# Side-chain replacements in a nanobody against a sigma-70 factor

The target is an RNA polymerase sigma factor of the sigma-70 family, possibly a single domain: MTAREFLNRPFILNNKINDKKIKLGYYRELSCSVSSPGFEEHYSSNRNIKAPFERYLEKIDALEEELAEDYKKLEELRCELDSAIDLVEDPMEQMILRYRYIELKSMPEISVQMYYSLRWTKRLHRRALDSFERSHP

The starting binder, a nanobody numbered sequentially along its chain: QVQLVEYGGGSVQAGGYLRLSCVASGSISSLSTTGWYRQAPGKERELVASITRGGTTFYADSVKGRFTISRDNAKNTVYLQMNSLKPEDTAVYYCAALSKRGPPQLYWGQGTQVTVSS

Co-folded model of the target and the binder:
């Protein structure tokens, strides 16, 4: 596993969590629509209207369970990254790695937080990655 | 909140020695990596030495074998022993410490001048 693959795991998982939250919102909305009298009229002659409602509830339950596990794993990944970043020699490089890969901030956001130019921030980030690779060959 | 205060700067002749101290106002155990940076006139601030919470040390190539960083948790103090000083070591030396918890925060001391004359 490359250093970039290792460090990007919280970002990738966070994107999956956000996708599931959107899907969960969608199924919750559909669950309410299927239950309403207006929704039943759109399904004229539907022999098994109860089955779509029950399937949406099953999908909601599954997603909620998946999200709970994903949040637990996200916290585990953040702890793992924090320990690995501790091996980087320069406190400033540790700070930018934590902003980027644990707090999941963009380079412009980091430059504002650290009071540096975007160009200087990107240079520090490259240095920090090089230092991280040296600490974890 | 943590405040850092540097002590021990001054003027020495080449080949001399100085010991810098950085005293933290809060518990140093609430900090992760601590270190010393320096900035000479017209140059960028550079890392000189750092020490992790676990005691692992790092040094810039220009100071290896001459400088020693150490951390005394009982005294809330980080030290930099500087031996075999050279005129090139002339700079303002800053203590820095990174927060252990929450959003990253780097605390800085105000700096202490070290001047090494030929």
């Amino acid at each position: 596993m490359t250093a970039r693959e290792f460090l990007n795991r919280p970002f990738i998982l966070n994107n999956k969590i956000n996708d599931k939250k959107i899907k969960l919102g969608y199924y919750r909305e559909l669950s309410c629509s299927v239950s309403s009298p207006g929704f039943e009229e759109h399904y004229s002659s539907n022999r098994n209207i109860k089955a779509p409602f029950e399937r949406y509830l099953e999908k909601i339950d599954a997603l909620e369970e998946e999200l709970a596990e994903d949040y637990k794993k996200l916290e585990e990944l953040r702890c793992e990254l924090d320990s690995a970043i501790d091996l980087v020699e320069d406190p400033m490089e540790q700070m930018i790695l934590r902003y980027r890969y644990i707090e999941l901030k963009s380079m412009p956001e980091i430059s504002v937080q650290m009071y540096y130019s975007l160009r200087w921030t990107k240079r520090l980030h490259r240095r920090a990655l090089d230092s991280f690779e040296r600490s974890h060959p | 909140q943590v405040q850092l205060v540097e002590y021990g700067g001054g003027s020495v002749q080449a080949g001399g020695y100085l010991r810098l101290s950085c005293v933290a106002s809060g518990s140093i155990s609430s900090l992760s990596t601590t270190g010393w940076y320096r900035q000479a006139p017209g140059k960028e601030r550079e890392l000189v030495a750092s020490i992790t919470r676990g005691g692992t040390t790092f040094y810039a190539d220009s100071v290896k074998g001459r400088f020693t960083i150490s951390r005394d948790n009982a005294k809330n103090t980080v030290y930099l022993q500087m031996n075999s000083l050279k005129p090139e070591d002339t700079a303002v030396y800053y203590c820095a410490a990174l927060s252990k918890r929450g959003p990253p925060q780097l605390y800085w001391g105000q700096g202490t001048q070290v001047t090494v004359s030929s």

All structures and binding outcomes here are computed predictions, not measurements.

## p.Ser50Asp

Problem: With the starting binder as the baseline, state whether p.Ser50Asp is predicted to be favourable or unfavourable for binding.

Solution: Strongly unfavourable. Ser50, in CDR2, hydrogen-bonds to the backbone of target Glu89, whereas the mutant has no reliable pose. Aspartate adds bulk and negative charge beside an acidic loop, and either could interfere. The baseline stands.

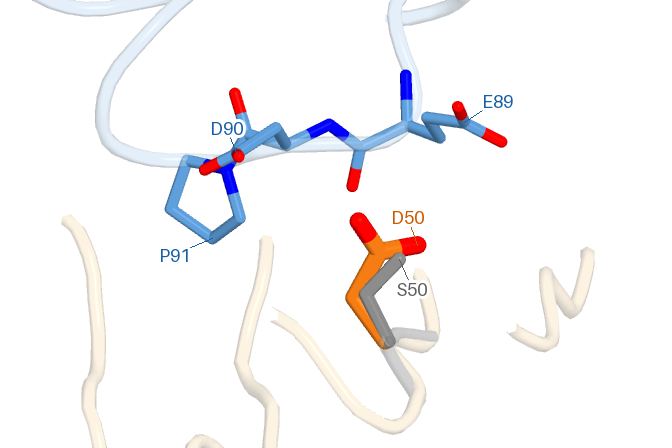
p.Ser50Asp on the baseline pose near target Glu89, Asp90 and Pro91, with the old side chain gray, the new one orange and target residues blue. Dashes in these pictures mark polar contacts in a single prediction; the text counts only contacts that most of the models share.

## p.Phe58Tyr

Problem: Give a verdict on p.Phe58Tyr: tighter, looser or the same predicted binding?

Solution: Tighter, and this mutant becomes the baseline. Either CDR2 ring rests against target Glu89. The new contacts arise in CDR3, where binder Lys100 forms salt bridges with target Asp82 and Asp86, while also approaching the like-charged target Arg98. The added hydroxyl may act indirectly, but the contacts do not show how.

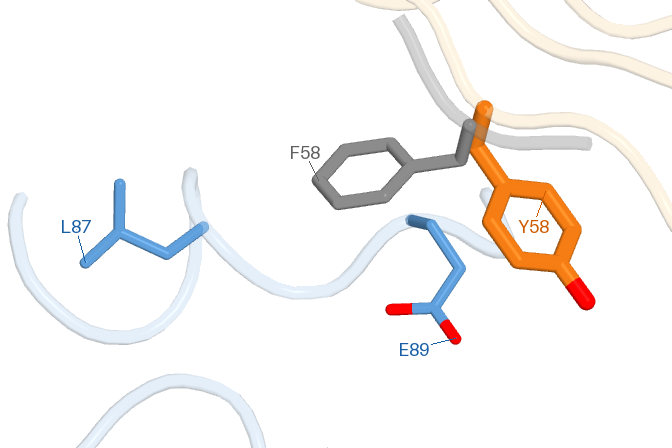
p.Phe58Tyr with target Leu87 and Glu89.

## p.Lys100Glu

Problem: Is p.Lys100Glu expected to be deleterious to binding?

Solution: Yes, severely. Binder Lys100 pairs with target Asp82 and Asp86; with glutamate, the complex cannot be modelled confidently. Reversing the charge probably turns attraction into repulsion, outweighing any benefit from nearby target Arg98. Lysine stays.

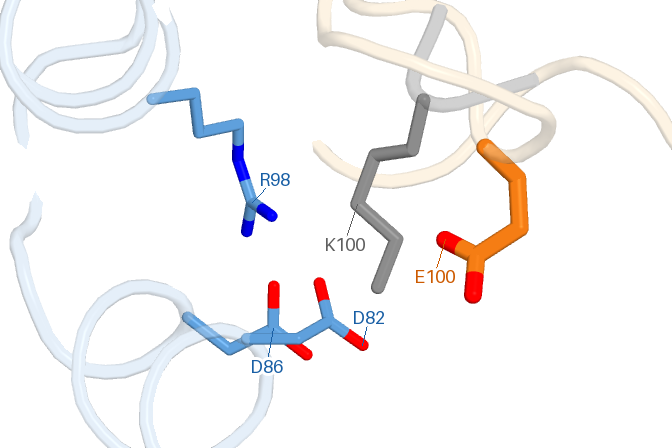
p.Lys100Glu on the baseline pose near target Asp82, Asp86 and Arg98.

## p.Leu98Glu

Problem: Suppose p.Leu98Glu is introduced. What happens to predicted binding?

Solution: It weakens. Binder Leu98, in CDR3, lies against Gln94 and Met95 on a target helix. The mutant docks differently, with Glu98 hydrogen-bonding to target Ser117. The original, partly nonpolar site presumably accommodates a carboxylate poorly. The baseline is unchanged.

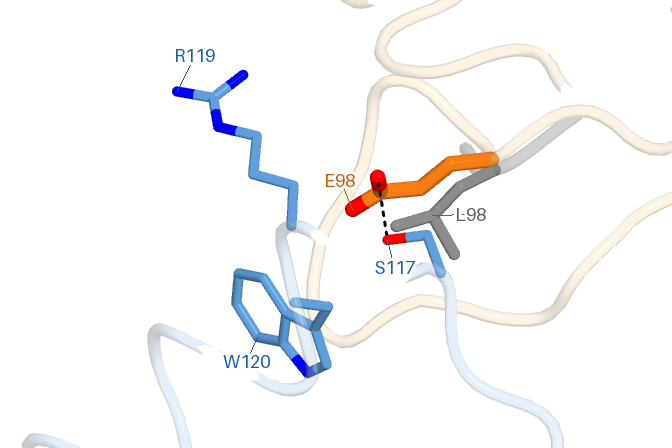
p.Leu98Glu near target Ser117, Arg119 and Trp120, with the old binder overlaid on the mutant's pose.

## p.Lys100Arg

Problem: Do the predictions make p.Lys100Arg favourable or unfavourable for binding?

Solution: Unfavourable. Arginine keeps the charge but holds no lasting target contact, so the bridges to Asp82 and Asp86 disappear. Binder Ser32 gains hydrogen bonds to target Asp86 and Gln94, while binder Leu106 loses contact with target Pro91. Shape seems to matter alongside charge, and the baseline keeps lysine.

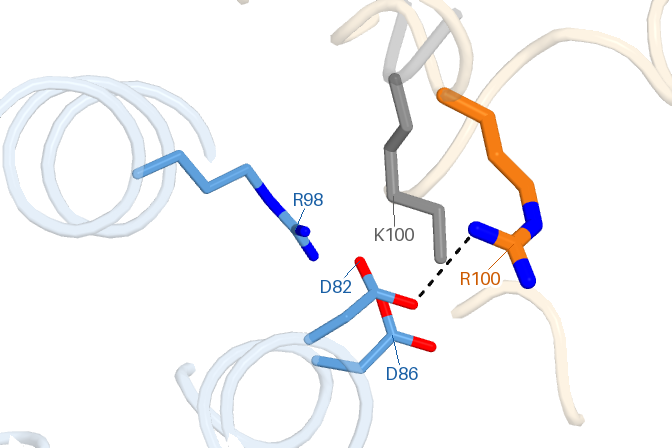
p.Lys100Arg with target Asp82, Asp86 and Arg98.

## p.Tyr58Phe + p.Leu98Ile + p.Leu106Arg

Problem: Is modelled binding tighter, looser or the same with p.Tyr58Phe + p.Leu98Ile + p.Leu106Arg?

Solution: Much looser, with no dependable pose. The replacements undo the earlier tyrosine gain, move the side-chain branch at position 98, and charge CDR3 position 106, where leucine covers target Pro91, Met92 and Met95. Arginine on that hydrophobic patch is a plausible cause, but the effects cannot be separated. None is kept.

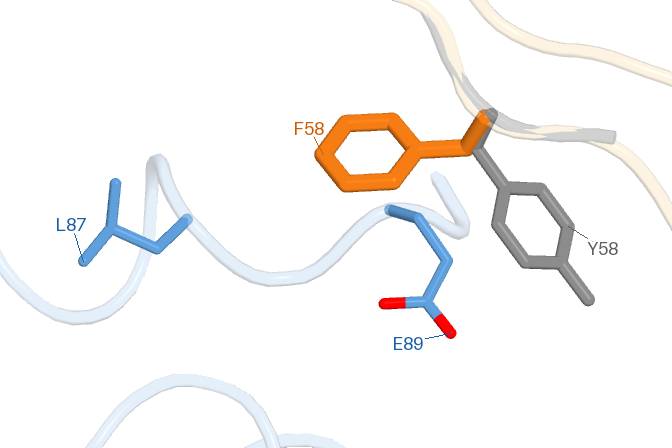
p.Tyr58Phe on the baseline pose near target Leu87 and Glu89.

## p.Ser50Asn

Problem: Is p.Ser50Asn predicted to harm binding?

Solution: Yes, greatly. Serine's hydrogen bond to the target Glu89 backbone again gives way to an uncertain pose. Since neutral asparagine fares like aspartate, charge alone is an unlikely explanation; the site probably needs serine's small size or hydroxyl geometry. Serine stays.

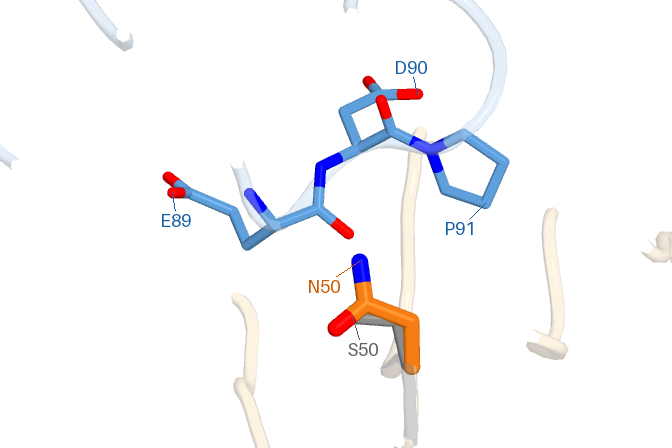
p.Ser50Asn on the baseline pose near target Glu89, Asp90 and Pro91.

## p.Leu98Asn

Problem: Suppose the binder carries p.Leu98Asn. How does predicted binding respond?

Solution: It changes little. Asn98 still touches target Met95, adds contact with Pro91, and hydrogen-bonds to Gln94 and the Pro91 backbone. Meanwhile, binder Leu47 and Lys100 lose their packing against target Glu89 and Arg98, respectively. Gains and losses appear to balance, so the baseline retains leucine.

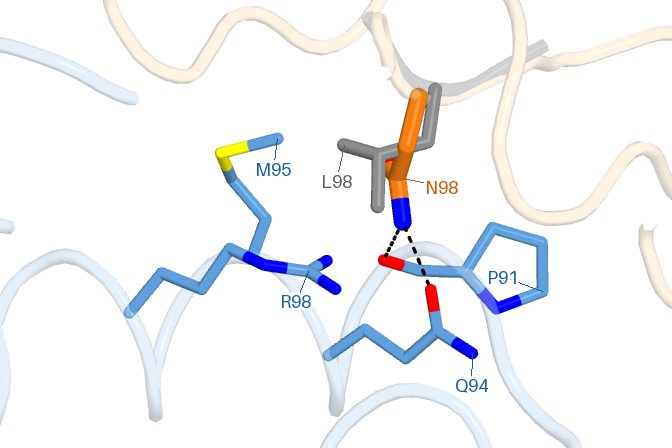
p.Leu98Asn with target Pro91, Gln94, Met95 and Arg98.

## p.Leu98Asp

Problem: State whether p.Leu98Asp is favourable or unfavourable for computed binding.

Solution: Very unfavourable. Leucine's packing on target Gln94 and Met95 is not replaced by any convincing arrangement. Aspartate resembles the tolerated asparagine in size but is charged and cannot donate side-chain hydrogen bonds. Together with the glutamate mutant, this suggests the site accepts polarity but not negative charge. Leucine stays.

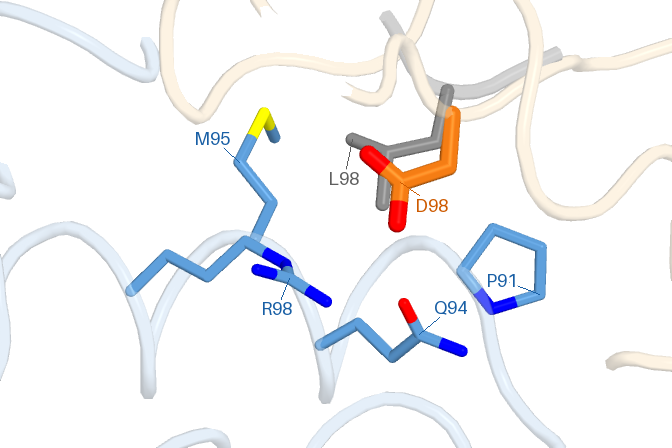
p.Leu98Asp on the baseline pose near target Pro91, Gln94, Met95 and Arg98.

## p.Pro103Tyr

Problem: Give a verdict on p.Pro103Tyr: is binding predicted to be tighter, looser or the same?

Solution: Far looser. Binder Pro103, in CDR3, only grazes target Glu103. Tyrosine reaches target Tyr99, Glu103, Lys105 and Gln113, hydrogen-bonding to the last two, and binder Arg53 gains a salt bridge to target Asp86. However, binder Lys100 loses its bridges to Asp82 and Asp86. Proline may hold the loop in a shape that positions the lysine, and it remains in the baseline.

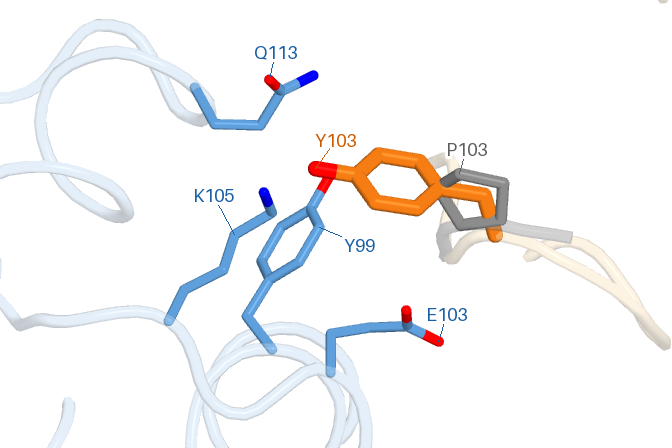
p.Pro103Tyr with target Tyr99, Glu103, Lys105 and Gln113.

## p.Leu106Val

Problem: Is p.Leu106Val deleterious to modelled binding?

Solution: No, it is advantageous, and this mutant becomes the baseline. Valine meets the same target residues as leucine: Pro91, Met92 and Met95. A shorter hydrophobic side chain may fit this patch more comfortably, though the unchanged partners do not explain the gain.

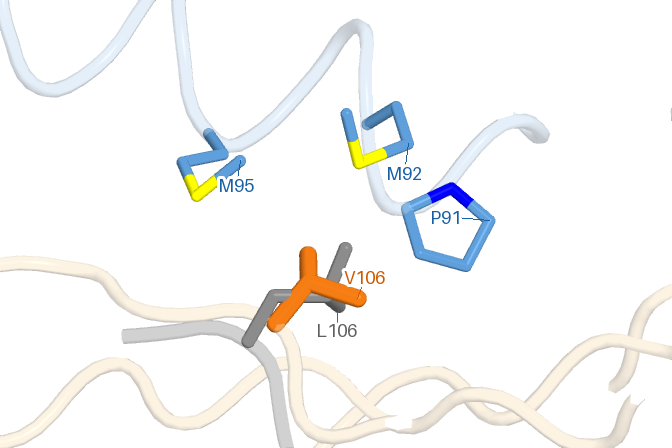
p.Leu106Val with target Pro91, Met92 and Met95.

## p.Ser50Pro + p.Leu98Ile + p.Lys100Arg

Problem: Suppose p.Ser50Pro + p.Leu98Ile + p.Lys100Arg are introduced together. What is the expected effect on binding?

Solution: It weakens sharply, and no trustworthy pose emerges. Proline removes the hydroxyl available to the target Glu89 backbone, isoleucine reshapes the side chain facing target Gln94 and Met95, and Arg100 is already unfavourable alone. Their individual shares are unknown, and the baseline stands.

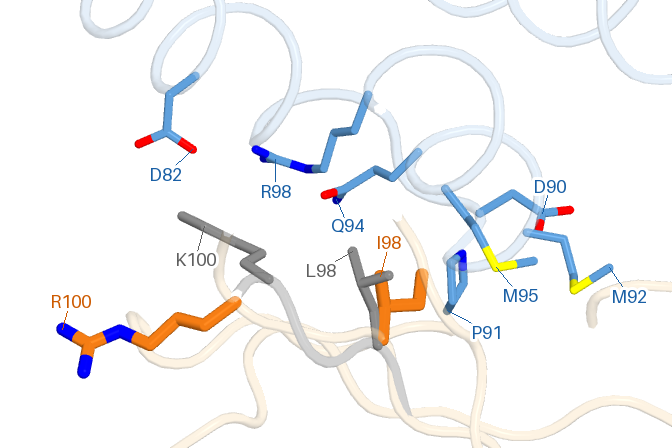
p.Leu98Ile + p.Lys100Arg on the baseline pose near target Asp82, Pro91, Gln94, Met95 and Arg98.

## p.Arg53Ser

Problem: Is p.Arg53Ser computed to be favourable or unfavourable for binding?

Solution: Markedly unfavourable. Arg53, in CDR2, has no persistent target contact, yet the mutant's placement is uncertain, so contacts offer no explanation. Arginine might support the loop or attract the acidic target surface from a distance. It stays.

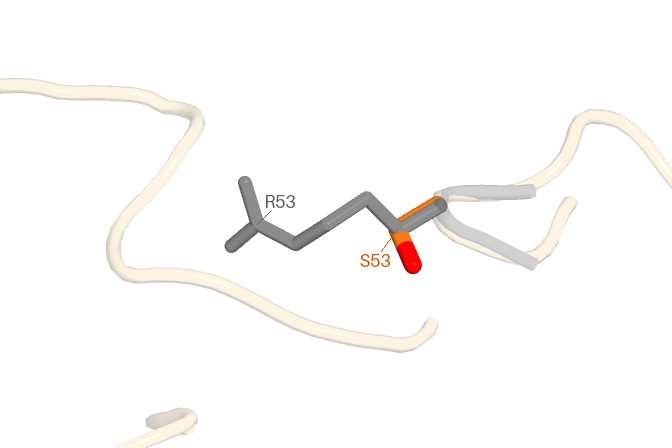
p.Arg53Ser, with no target residue near enough to draw.

## p.Leu31Ile + p.Thr33Arg + p.Arg101Leu

Problem: Does p.Leu31Ile + p.Thr33Arg + p.Arg101Leu give tighter, looser or the same predicted binding?

Solution: Tighter, and all three enter the baseline. In CDR1, Thr33 touches target Pro91 and hydrogen-bonds to Gln94. Arg33 instead hydrogen-bonds to the backbones of target Asp86 and Val88 and lies against Glu89 and Pro91. Its long donor side chain suits the carbonyls where a helix turns into a loop. Positions 31 (CDR1) and 101 (CDR3) make no stable target contact before or after, but no mutant isolates Arg33, so the credit belongs to the set.

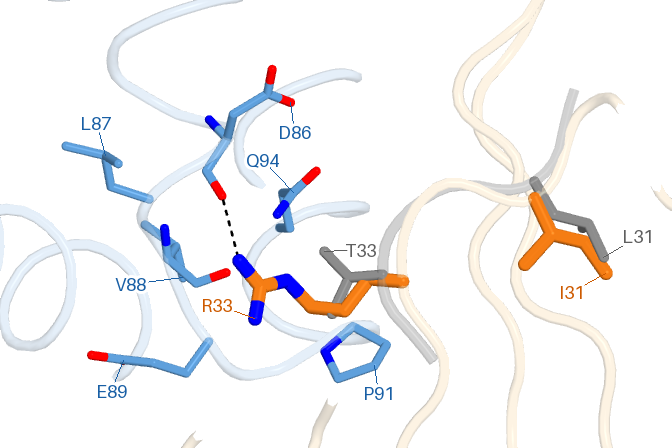
p.Leu31Ile + p.Thr33Arg with target Asp86, Val88, Glu89, Pro91 and Gln94.

## p.Leu98Val + p.Pro104Ser + p.Val106Ser

Problem: Is p.Leu98Val + p.Pro104Ser + p.Val106Ser predicted to be deleterious to binding?

Solution: Yes, strongly. Among these CDR3 positions, Val98 loses contact with target Gln94, and Ser106 with target Pro91. Ser104 keeps the backbone hydrogen bond to target Tyr99 and gains hydrogen bonds to Glu103, but no longer packs against either as proline does. Binder Ser50 newly touches target Pro91. Reduced hydrophobic coverage and a looser loop may outweigh the gains, though no single replacement can be blamed. The baseline stands.

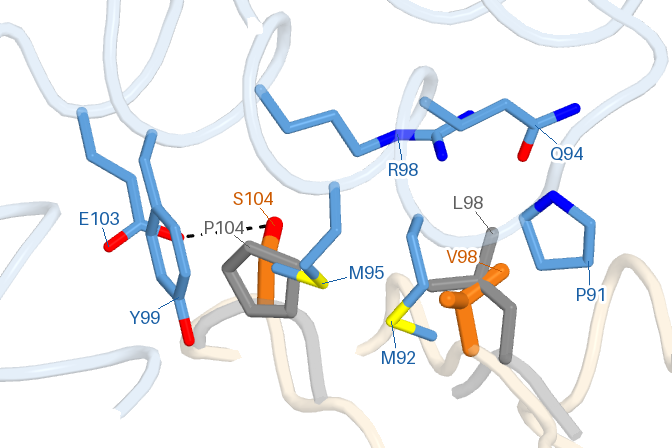
p.Leu98Val + p.Pro104Ser with target Pro91, Gln94, Met95, Tyr99 and Glu103.

## The resulting design

The best design carries p.Leu31Ile + p.Thr33Arg + p.Phe58Tyr + p.Arg101Leu + p.Leu106Val. It has a confidently modelled interface and is predicted to bind far better than the starting binder.

Its sequence: QVQLVEYGGGSVQAGGYLRLSCVASGSISSISRTGWYRQAPGKERELVASITRGGTTYYADSVKGRFTISRDNAKNTVYLQMNSLKPEDTAVYYCAALSKLGPPQVYWGQGTQVTVSS

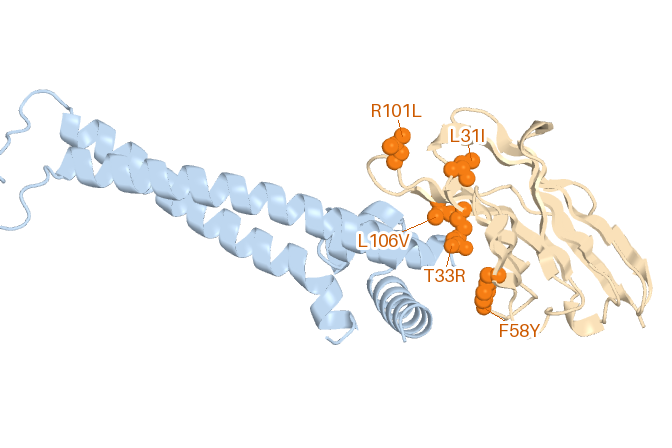
The whole final complex, with the target pale blue, the binder pale orange and side chains that differ from the start as orange spheres.

## What this target wants from a binder

Against the target's acidic stretch, the predictions favour well-placed positive charges and hydrogen-bond donors. Binder Lys100 bridges Asp82 and Asp86, small Ser50 bonds to the Glu89 backbone, and Tyr58 rests on Glu89. Arg33, supported only in combination, reaches the Asp86 and Val88 backbones.

Against the helical patch around target Pro91, Met92 and Met95, they favour uncharged, mostly hydrophobic side chains: binder Val106, Leu98 (or asparagine), and Pro104, which extends to target Tyr99. The framework contributes contacts that no mutant tests: binder Tyr37 and Leu47 on target Asp90, Trp108 on Met92, and Glu44 paired with Arg123.

The predictions disfavour acidic residues at binder positions 50, 98 and 100, asparagine at 50, and even arginine at 100. They also favour keeping binder Arg53 and Pro103, although both have little direct contact with the target.